Side-chain swaps in a nanobody against a Pectobacterium ester cyclase

The target was an ester cyclase from Pectobacterium, and the binder was a nanobody (VHH).

Target sequence: MNDNASLAAAFYQAFNANDHAAFDRLLAANWVNHPADPGQPNTPAGFKRAVAHTHAAFEGFHIDIEAVVAENDLVVCRIAMRGRHVGDFDRWKASGQQVRFSGMDMHRIEGGRISETWHFENFDGLKTEETA

Starting nanobody: EVQLVESGGGLVKPGGSLRLSCAASGFTVSDYYMFWFRQAPGKEREFVSAILTDGSTSYADSVKGRFTISRDNAKNSLYLQMNSLRAEDTAVYYCVTVVFRGGKLNIYWGQGTLVTVSS

Predicted starting complex, target first:
């Protein structure tokens, strides 16, 4: 795993551990998220709150890296997220169920830190069947 | 075989417009996230715009309100309408996608098309 792929792996380790201090080392001070997390400013501080909220919404929350490619200054990760959906998360009401949903993140690495992240999620795993 | 072929670049005066095209083959553009990136001389590649599978779009702050990304599913093509062009928009523009194929994740870049904005 090259240095850039190792940085991306450390990002998900920090996310999984809800380790806010690790993000101070991993993210550039001017890091931006595309899009910004709902209800938060587009800053590392806003992101840390979104990470904490994610752990509150999903008991046992965990991100698995399913595939990675690093090319020049970009690292692309296909990820799977899992946990028990115990708190409301954006527009999705807590179901009480063990859920899994997928995503793809693109990270730009500048000067040994992540300076931009584009994230794309498939939230179909959070949808519940309606009672007929 | 995934291929991305950009066209439509050229020389244009400040304030002018250009429309870039990207012809895709080997995959269906509506099934994957599609991106425009650019690289100005002496600079890193820079995100310009994205269109997601549900049709939602995203733009770099530097181009919001001036550039519009779109796709034509019947032609399997991606477009970038660039209006109110500035000298700082001078760059090689790349069509980009990320596809899981052959058991791994792959980033595909087109050859690029040069846009020069100069008086």
């Amino acid at each position: 795993m090259n240095d850039n792929a190792s940085l991306a792996a450390a990002f998900y380790q920090a996310f999984n551990a809800n380790d806010h201090a690790a993000f101070d080392r991993l993210l550039a001070a001017n890091w931006v998220n595309h899009p910004a997390d709902p209800g938060q400013p587009n800053t590392p501080a806003g992101f840390k709150r979104a990470v904490a909220h994610t752990h509150a919404a999903f008991e046992g929350f965990h991100i698995d890296i399913e595939a990675v490619v690093a090319e020049n200054d970009l690292v692309v990760c296909r990820i799977a997220m899992r946990g028990r959906h115990v708190g409301d998360f954006d527009r999705w009401k807590a179901s009480g169920q063990q859920v899994r949903f997928s995503g793809m993140d693109m990270h730009r690495i500048e000067g040994g830190r992540i300076s931009e992240t584009w994230h794309f999620e498939n939230f179909d795993g959070l949808k519940t069947e309606e009672t007929a | 075989e995934v291929q991305l072929v950009e066209s439509g670049g050229g020389l244009v005066k400040p304030g002018g417009s250009l429309r870039l095209s990207c012809a895709a083959s080997g995959f269906t553009v509506s099934d994957y996230y599609m991106f425009w990136f650019r690289q100005a001389p002496g600079k890193e590649r820079e995100f310009v715009s994205a269109i997601l599978t549900d049709g939602s779009t995203s733009y770099a702050d530097s181009v919001k309100g001036r550039f519009t990304i779109s796709r034509d599913n019947a032609k399997n093509s991606l477009y970038l309408q660039m209006n109110s062009l500035r000298a700082e928009d001078t760059a090689v523009y790349y069509c980009v996608t990320v596809v899981f194929r052959g058991g791994k994740l792959n980033i595909y870049w087109g050859q690029g098309t040069l846009v020069t904005v100069s008086s």

The site lay mostly on the target's strands. It combined aliphatic residues (Ala67, Val69, Leu74, Val76, Met104, Met106) with aromatic ones (His34, Trp118, Phe120) and charged ones such as Glu66, Glu71, Asp73 and Arg78. Numbering is sequential along each chain rather than by an antibody scheme.

In the starting design, the nanobody's CDR3 covered the area around target Val69 and Val76, CDR1 and CDR2 met Phe120, and framework residues lay against Leu74, Met106 and Trp118. All structures and effects described here were computed, so they are plausible predictions that no experiment has checked. Each round made one swap in the best design so far.

1. L52M, in CDR2, was predicted to improve binding. The binder's Leu52 had rested against target Phe120, and methionine did the same. Its flexible, unbranched chain may have settled more comfortably beside the ring, but the contacts alone did not explain the gain. Met52 was carried forward.

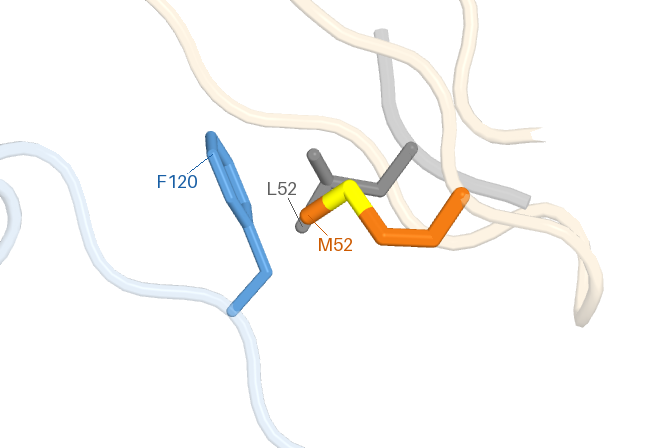
The L52M swap beside target Phe120, with the old side chain in gray, the new one in orange and the target's residues in blue. Each close-up shows one of several predicted models, with close polar atoms joined by dashes; the text counts only contacts that most of the models share.

2. With M52N at the same position, the modelled interaction got stronger again. Asparagine, though smaller and polar, still lay against target Phe120, which suggested that this spot did not need a large hydrophobic group. Elsewhere, binder Leu105 reached target Cys77 and binder Phe37 lost touch with target Met106, neither of which clearly accounted for the result. Asn52 became part of the best design so far.

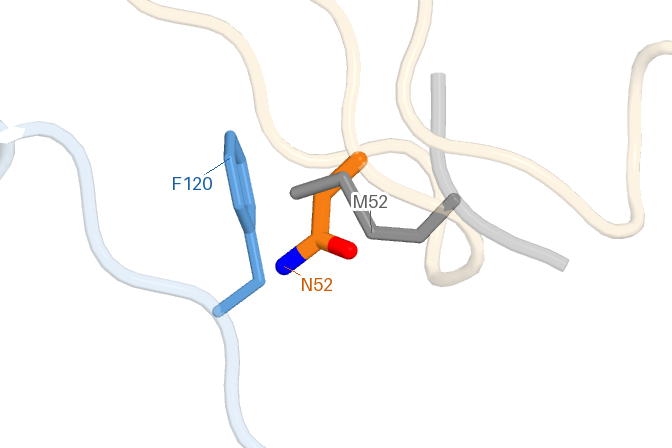
The M52N swap next to target Phe120.

3. Y33F, in CDR1, left predicted affinity about the same. The binder's Tyr33 had leaned on target Met104 and Phe120 and made a hydrogen bond to the Phe120 backbone. Phenylalanine, which lacks the hydroxyl, gave up that bond but kept both packing partners, and the two outlying contact changes from round 2 reversed. The ring therefore seemed to matter more than the hydroxyl. Tyr33 stayed.

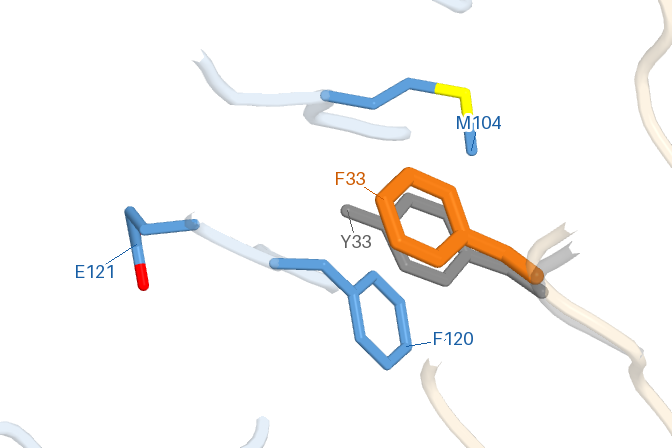
Y33F with target Met104, Phe120 and Glu121.

4. S58Y, in CDR2, was predicted to impair binding. The binder's Ser58 had only grazed target His34, whereas tyrosine extended to Pro35 and Phe120. Binder Phe35 and Phe37 picked up target Met104 and Met106, respectively, but binder Phe47 came away from target His34 and binder Leu105 from target Cys77. The large ring may have made its new contacts at the expense of its neighbours' fit. The swap was dropped.

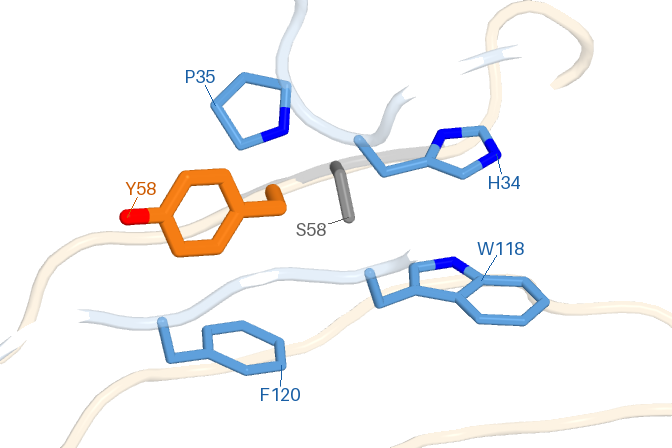
S58Y among target His34, Pro35, Trp118 and Phe120.

5. Predicted affinity also decreased with S58Q. Glutamine pressed against target His34 and Phe120, and this time no other contacts changed. Two quite different larger residues had now added contact and fared worse, so the position probably suited a small side chain, although the contacts did not show why. Ser58 was retained.

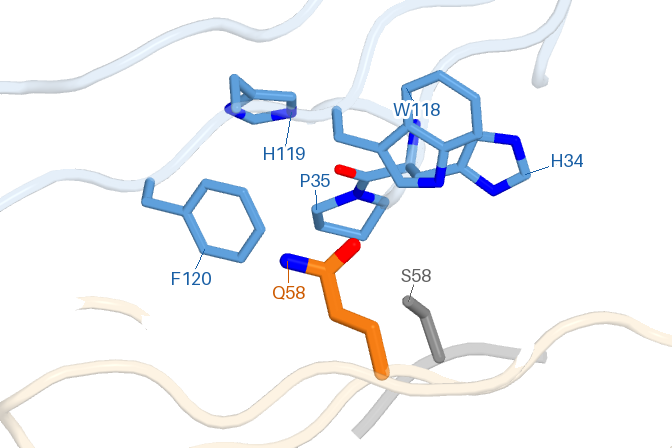
S58Q with target His34, Pro35, Trp118, His119 and Phe120.

6. L105F, in CDR3, made the modelled interaction much weaker. The binder's Leu105 had nestled among target Ala67, Val68, Val69, Val76 and Cys77, a nonpolar patch well matched to an aliphatic side chain. With phenylalanine, the nanobody could no longer be placed reliably on the target. A rigid ring was probably too bulky here, despite being hydrophobic, and the swap was discarded.

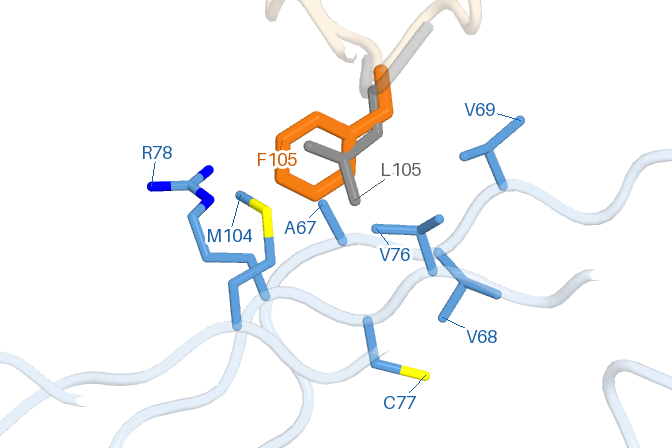
L105F at the target patch around Ala67, Val69, Val76 and Cys77.

7. L105Y was likewise predicted to impair binding severely. No dependable bound arrangement emerged, so there were no new contacts to compare with leucine's. Tyrosine brought the same ring plus a hydroxyl, which would be costly to bury against the target's valines. The best design so far kept Leu105.

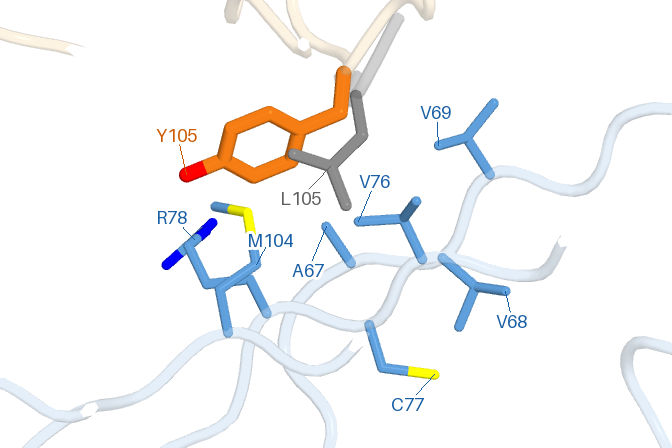
L105Y with target Ala67, Val68, Val69, Val76 and Cys77.

8. With L105V, predicted affinity increased. Valine held on to target Ala67, Val68, Val69 and Val76 and gave up only Cys77, while binder Phe37 regained target Met106. Together with the two aromatic swaps, this pointed to a tight space in which a shorter hydrophobic side chain let CDR3 sit more easily. Val105 was carried forward alongside Asn52.

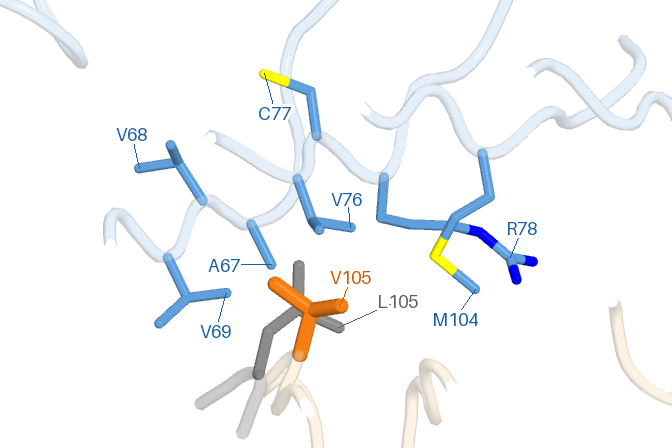
L105V against target Ala67, Val68, Val69, Val76 and Cys77.

9. I107T, further along CDR3, sharply weakened the modelled interaction. The binder's Ile107 had lain across target Val69, Glu71 and Val76, and the threonine variant had no trustworthy placement. Threonine is branched like isoleucine but is shorter and carries a hydroxyl, so it probably covered the two valines poorly. Ile107 stayed.

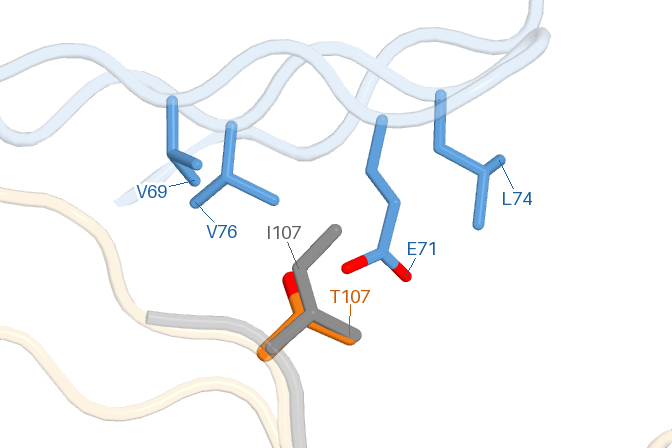
I107T laid onto the earlier design's pose, with target Val69, Glu71, Leu74 and Val76.

10. G103D, also in CDR3, brought a large decrease in predicted affinity. The binder's Gly103 had just brushed target Glu66 and Ala67, and aspartate added only a glancing contact with Arg78. Binder Gly102 gained a backbone hydrogen bond to that arginine and binder Phe37 met target Trp118, but binder Phe100 lost target Ala67 and binder Glu44 came close to the similarly charged target Asp73. Repulsion near target Glu66 or Asp73, or the loss of glycine's backbone freedom, could have outweighed the gains. Glycine was kept.

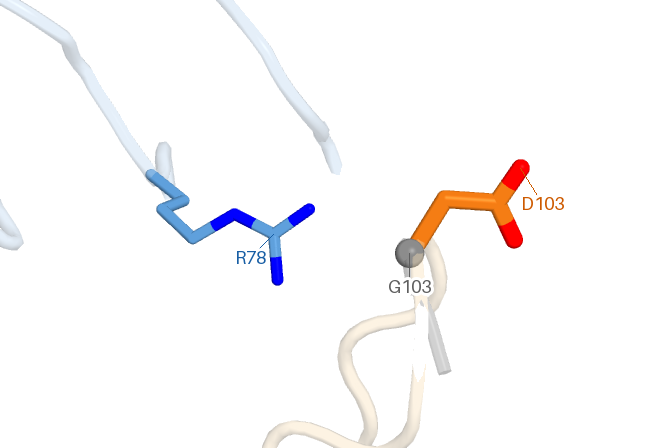
The G103D swap near target Arg78.

11. I107Y was predicted to impair binding greatly. Where isoleucine had fitted against target Val69, Glu71 and Val76, tyrosine left the complex without a well-defined arrangement. It offered plenty of nonpolar surface, so the likely problem was its length and flat shape. The swap was not kept.

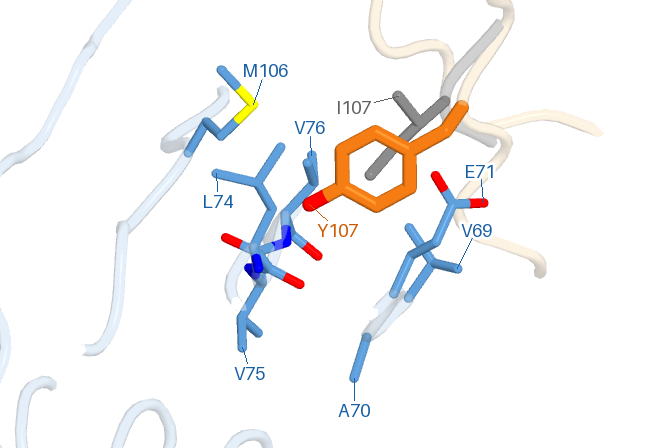
I107Y overlaid on the earlier design's pose, near target Val69, Glu71, Leu74, Val76 and Met106.

12. With I107R, the modelled interaction got far weaker. Arginine could in principle pair with target Glu71, but no credible complex was obtained to support that. A long, charged side chain was presumably a poor replacement for isoleucine over target Val69 and Val76. The best design so far was unchanged.

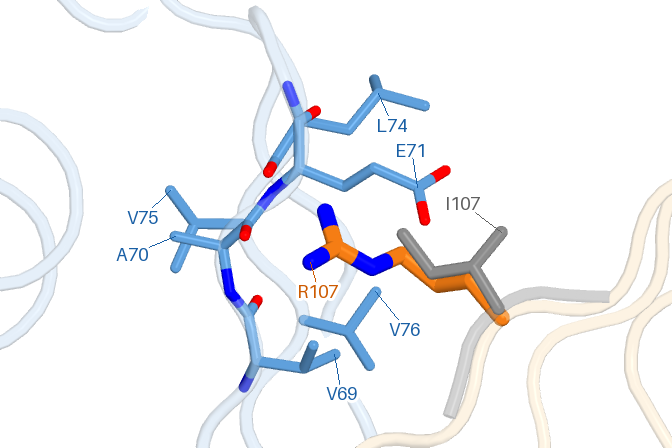
I107R placed on the earlier design's pose, beside target Val69, Glu71, Leu74 and Val76.

13. F100L, in CDR3, cut predicted affinity steeply. The binder's Phe100 had spanned target Ala67, Arg78 and Met104, while leucine reached only Arg78. An aromatic ring can lie along an arginine and still touch nonpolar neighbours, and leucine apparently lacked the breadth to do both. Phe100 remained.

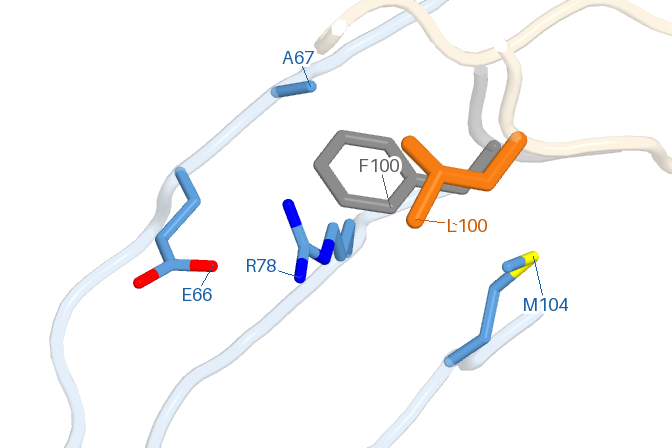
F100L with target Glu66, Ala67, Arg78 and Met104.

14. Y33S, in CDR1, made the modelled interaction much weaker. In the best design so far, binder Tyr33 sat against target Trp118, His119 and Phe120. With serine, the nanobody's position on the target became uncertain. This complemented round 3: losing the hydroxyl had been tolerated and losing the ring was not, so aromatic packing was probably this residue's main contribution. Tyrosine was kept.

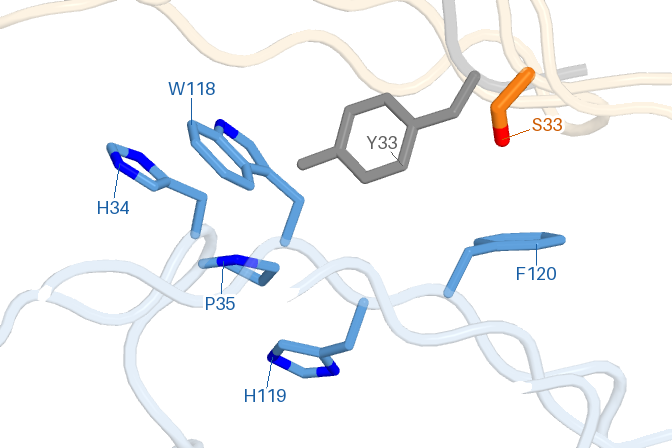
Y33S among target His34, Pro35, Trp118, His119 and Phe120.

15. Predicted affinity decreased greatly with I107D, and the variant had no reliable binding geometry. Aspartate would have stripped isoleucine's hydrophobic cover from target Val69 and Val76 while putting a negative charge beside Glu71. Ile107 stayed, and the position appeared to need both its nonpolar character and its shape.

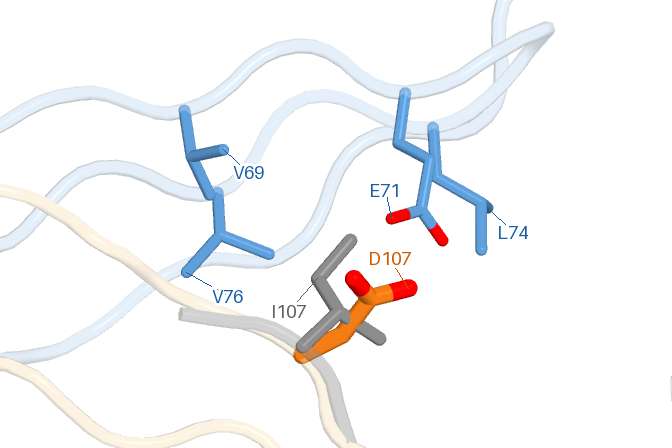
I107D laid onto the earlier design's pose, next to target Val69, Glu71, Leu74 and Val76.

16. N106M, in CDR3, made no appreciable difference to predicted binding. Asparagine and methionine each only skimmed target Val69, and a new contact between binder Phe37 and target Trp118 brought no evident benefit. Side chains alternate direction in an extended segment, so this one probably faced largely away while binder Val105 and Ile107 faced the target. Asn106 was left in place.

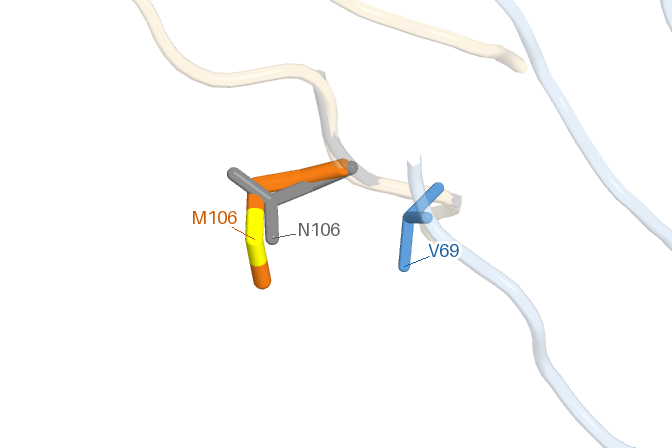
The N106M swap beside target Val69.

17. F100Q was predicted to impair binding heavily. Glutamine stayed against target Arg78 and formed a hydrogen bond to it, but phenylalanine's contacts with Ala67 and Met104 were gone, and binder Val105 lost target Val76. As with leucine, engaging the arginine alone seemed insufficient, even with a polar bond added. The swap was dropped.

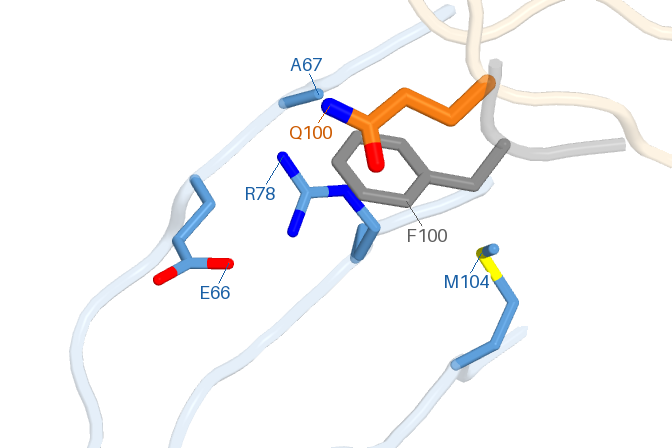
F100Q among target Glu66, Ala67, Arg78 and Met104.

18. With V105W, the modelled interaction became far weaker. Valine had fitted against target Ala67, Val68, Val69 and Val76, whereas the tryptophan variant could not be positioned with any certainty. This matched phenylalanine and tyrosine at the same position and supported the idea of a size limit. Val105 was retained.

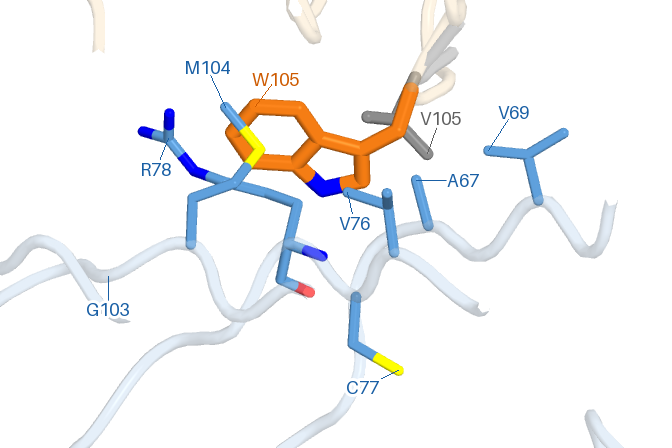
V105W overlaid on the earlier design's pose, with target Ala67, Val69, Val76, Cys77 and Arg78.

The best design overall came from round 8 and differed from the start by L52N and L105V. It was predicted to bind far better than the starting nanobody, and its interface was modelled with confidence.

Final nanobody: EVQLVESGGGLVKPGGSLRLSCAASGFTVSDYYMFWFRQAPGKEREFVSAINTDGSTSYADSVKGRFTISRDNAKNSLYLQMNSLRAEDTAVYYCVTVVFRGGKVNIYWGQGTLVTVSS

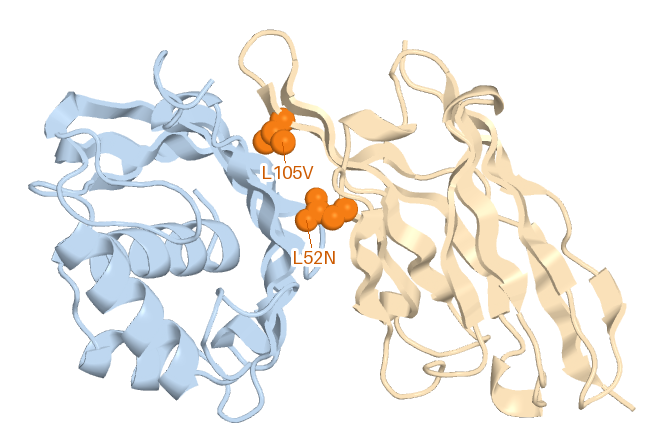
The whole final complex, with the target in pale blue, the binder in pale orange and the side chains that differ from the start as orange spheres.

Against this target, the predictions favored closely fitted hydrophobic side chains in CDR3. Binder position 105 did best with a compact valine over target Ala67, Val68, Val69 and Val76. Position 107 called for isoleucine across target Val69 and Val76, and position 100 for a phenylalanine bridging target Ala67, Arg78 and Met104. Near target Phe120, the preference was for an aromatic ring at binder position 33, asparagine at 52 and a small serine at 58. The binder's Phe35, Phe37, Phe47, Val98 and Trp109 completed the interface, with Trp109 hydrogen-bonded to target Glu71, but none of these was varied.

The swaps to avoid, by these predictions, were aromatics at binder position 105, polar, charged or aromatic residues at 107, loss of the ring at 33 or 100, larger residues at 58, and aspartate in place of Gly103. Extra contacts or an added hydrogen bond did not by themselves raise predicted affinity, and matching each side chain's size and shape to the surface appeared to count for more.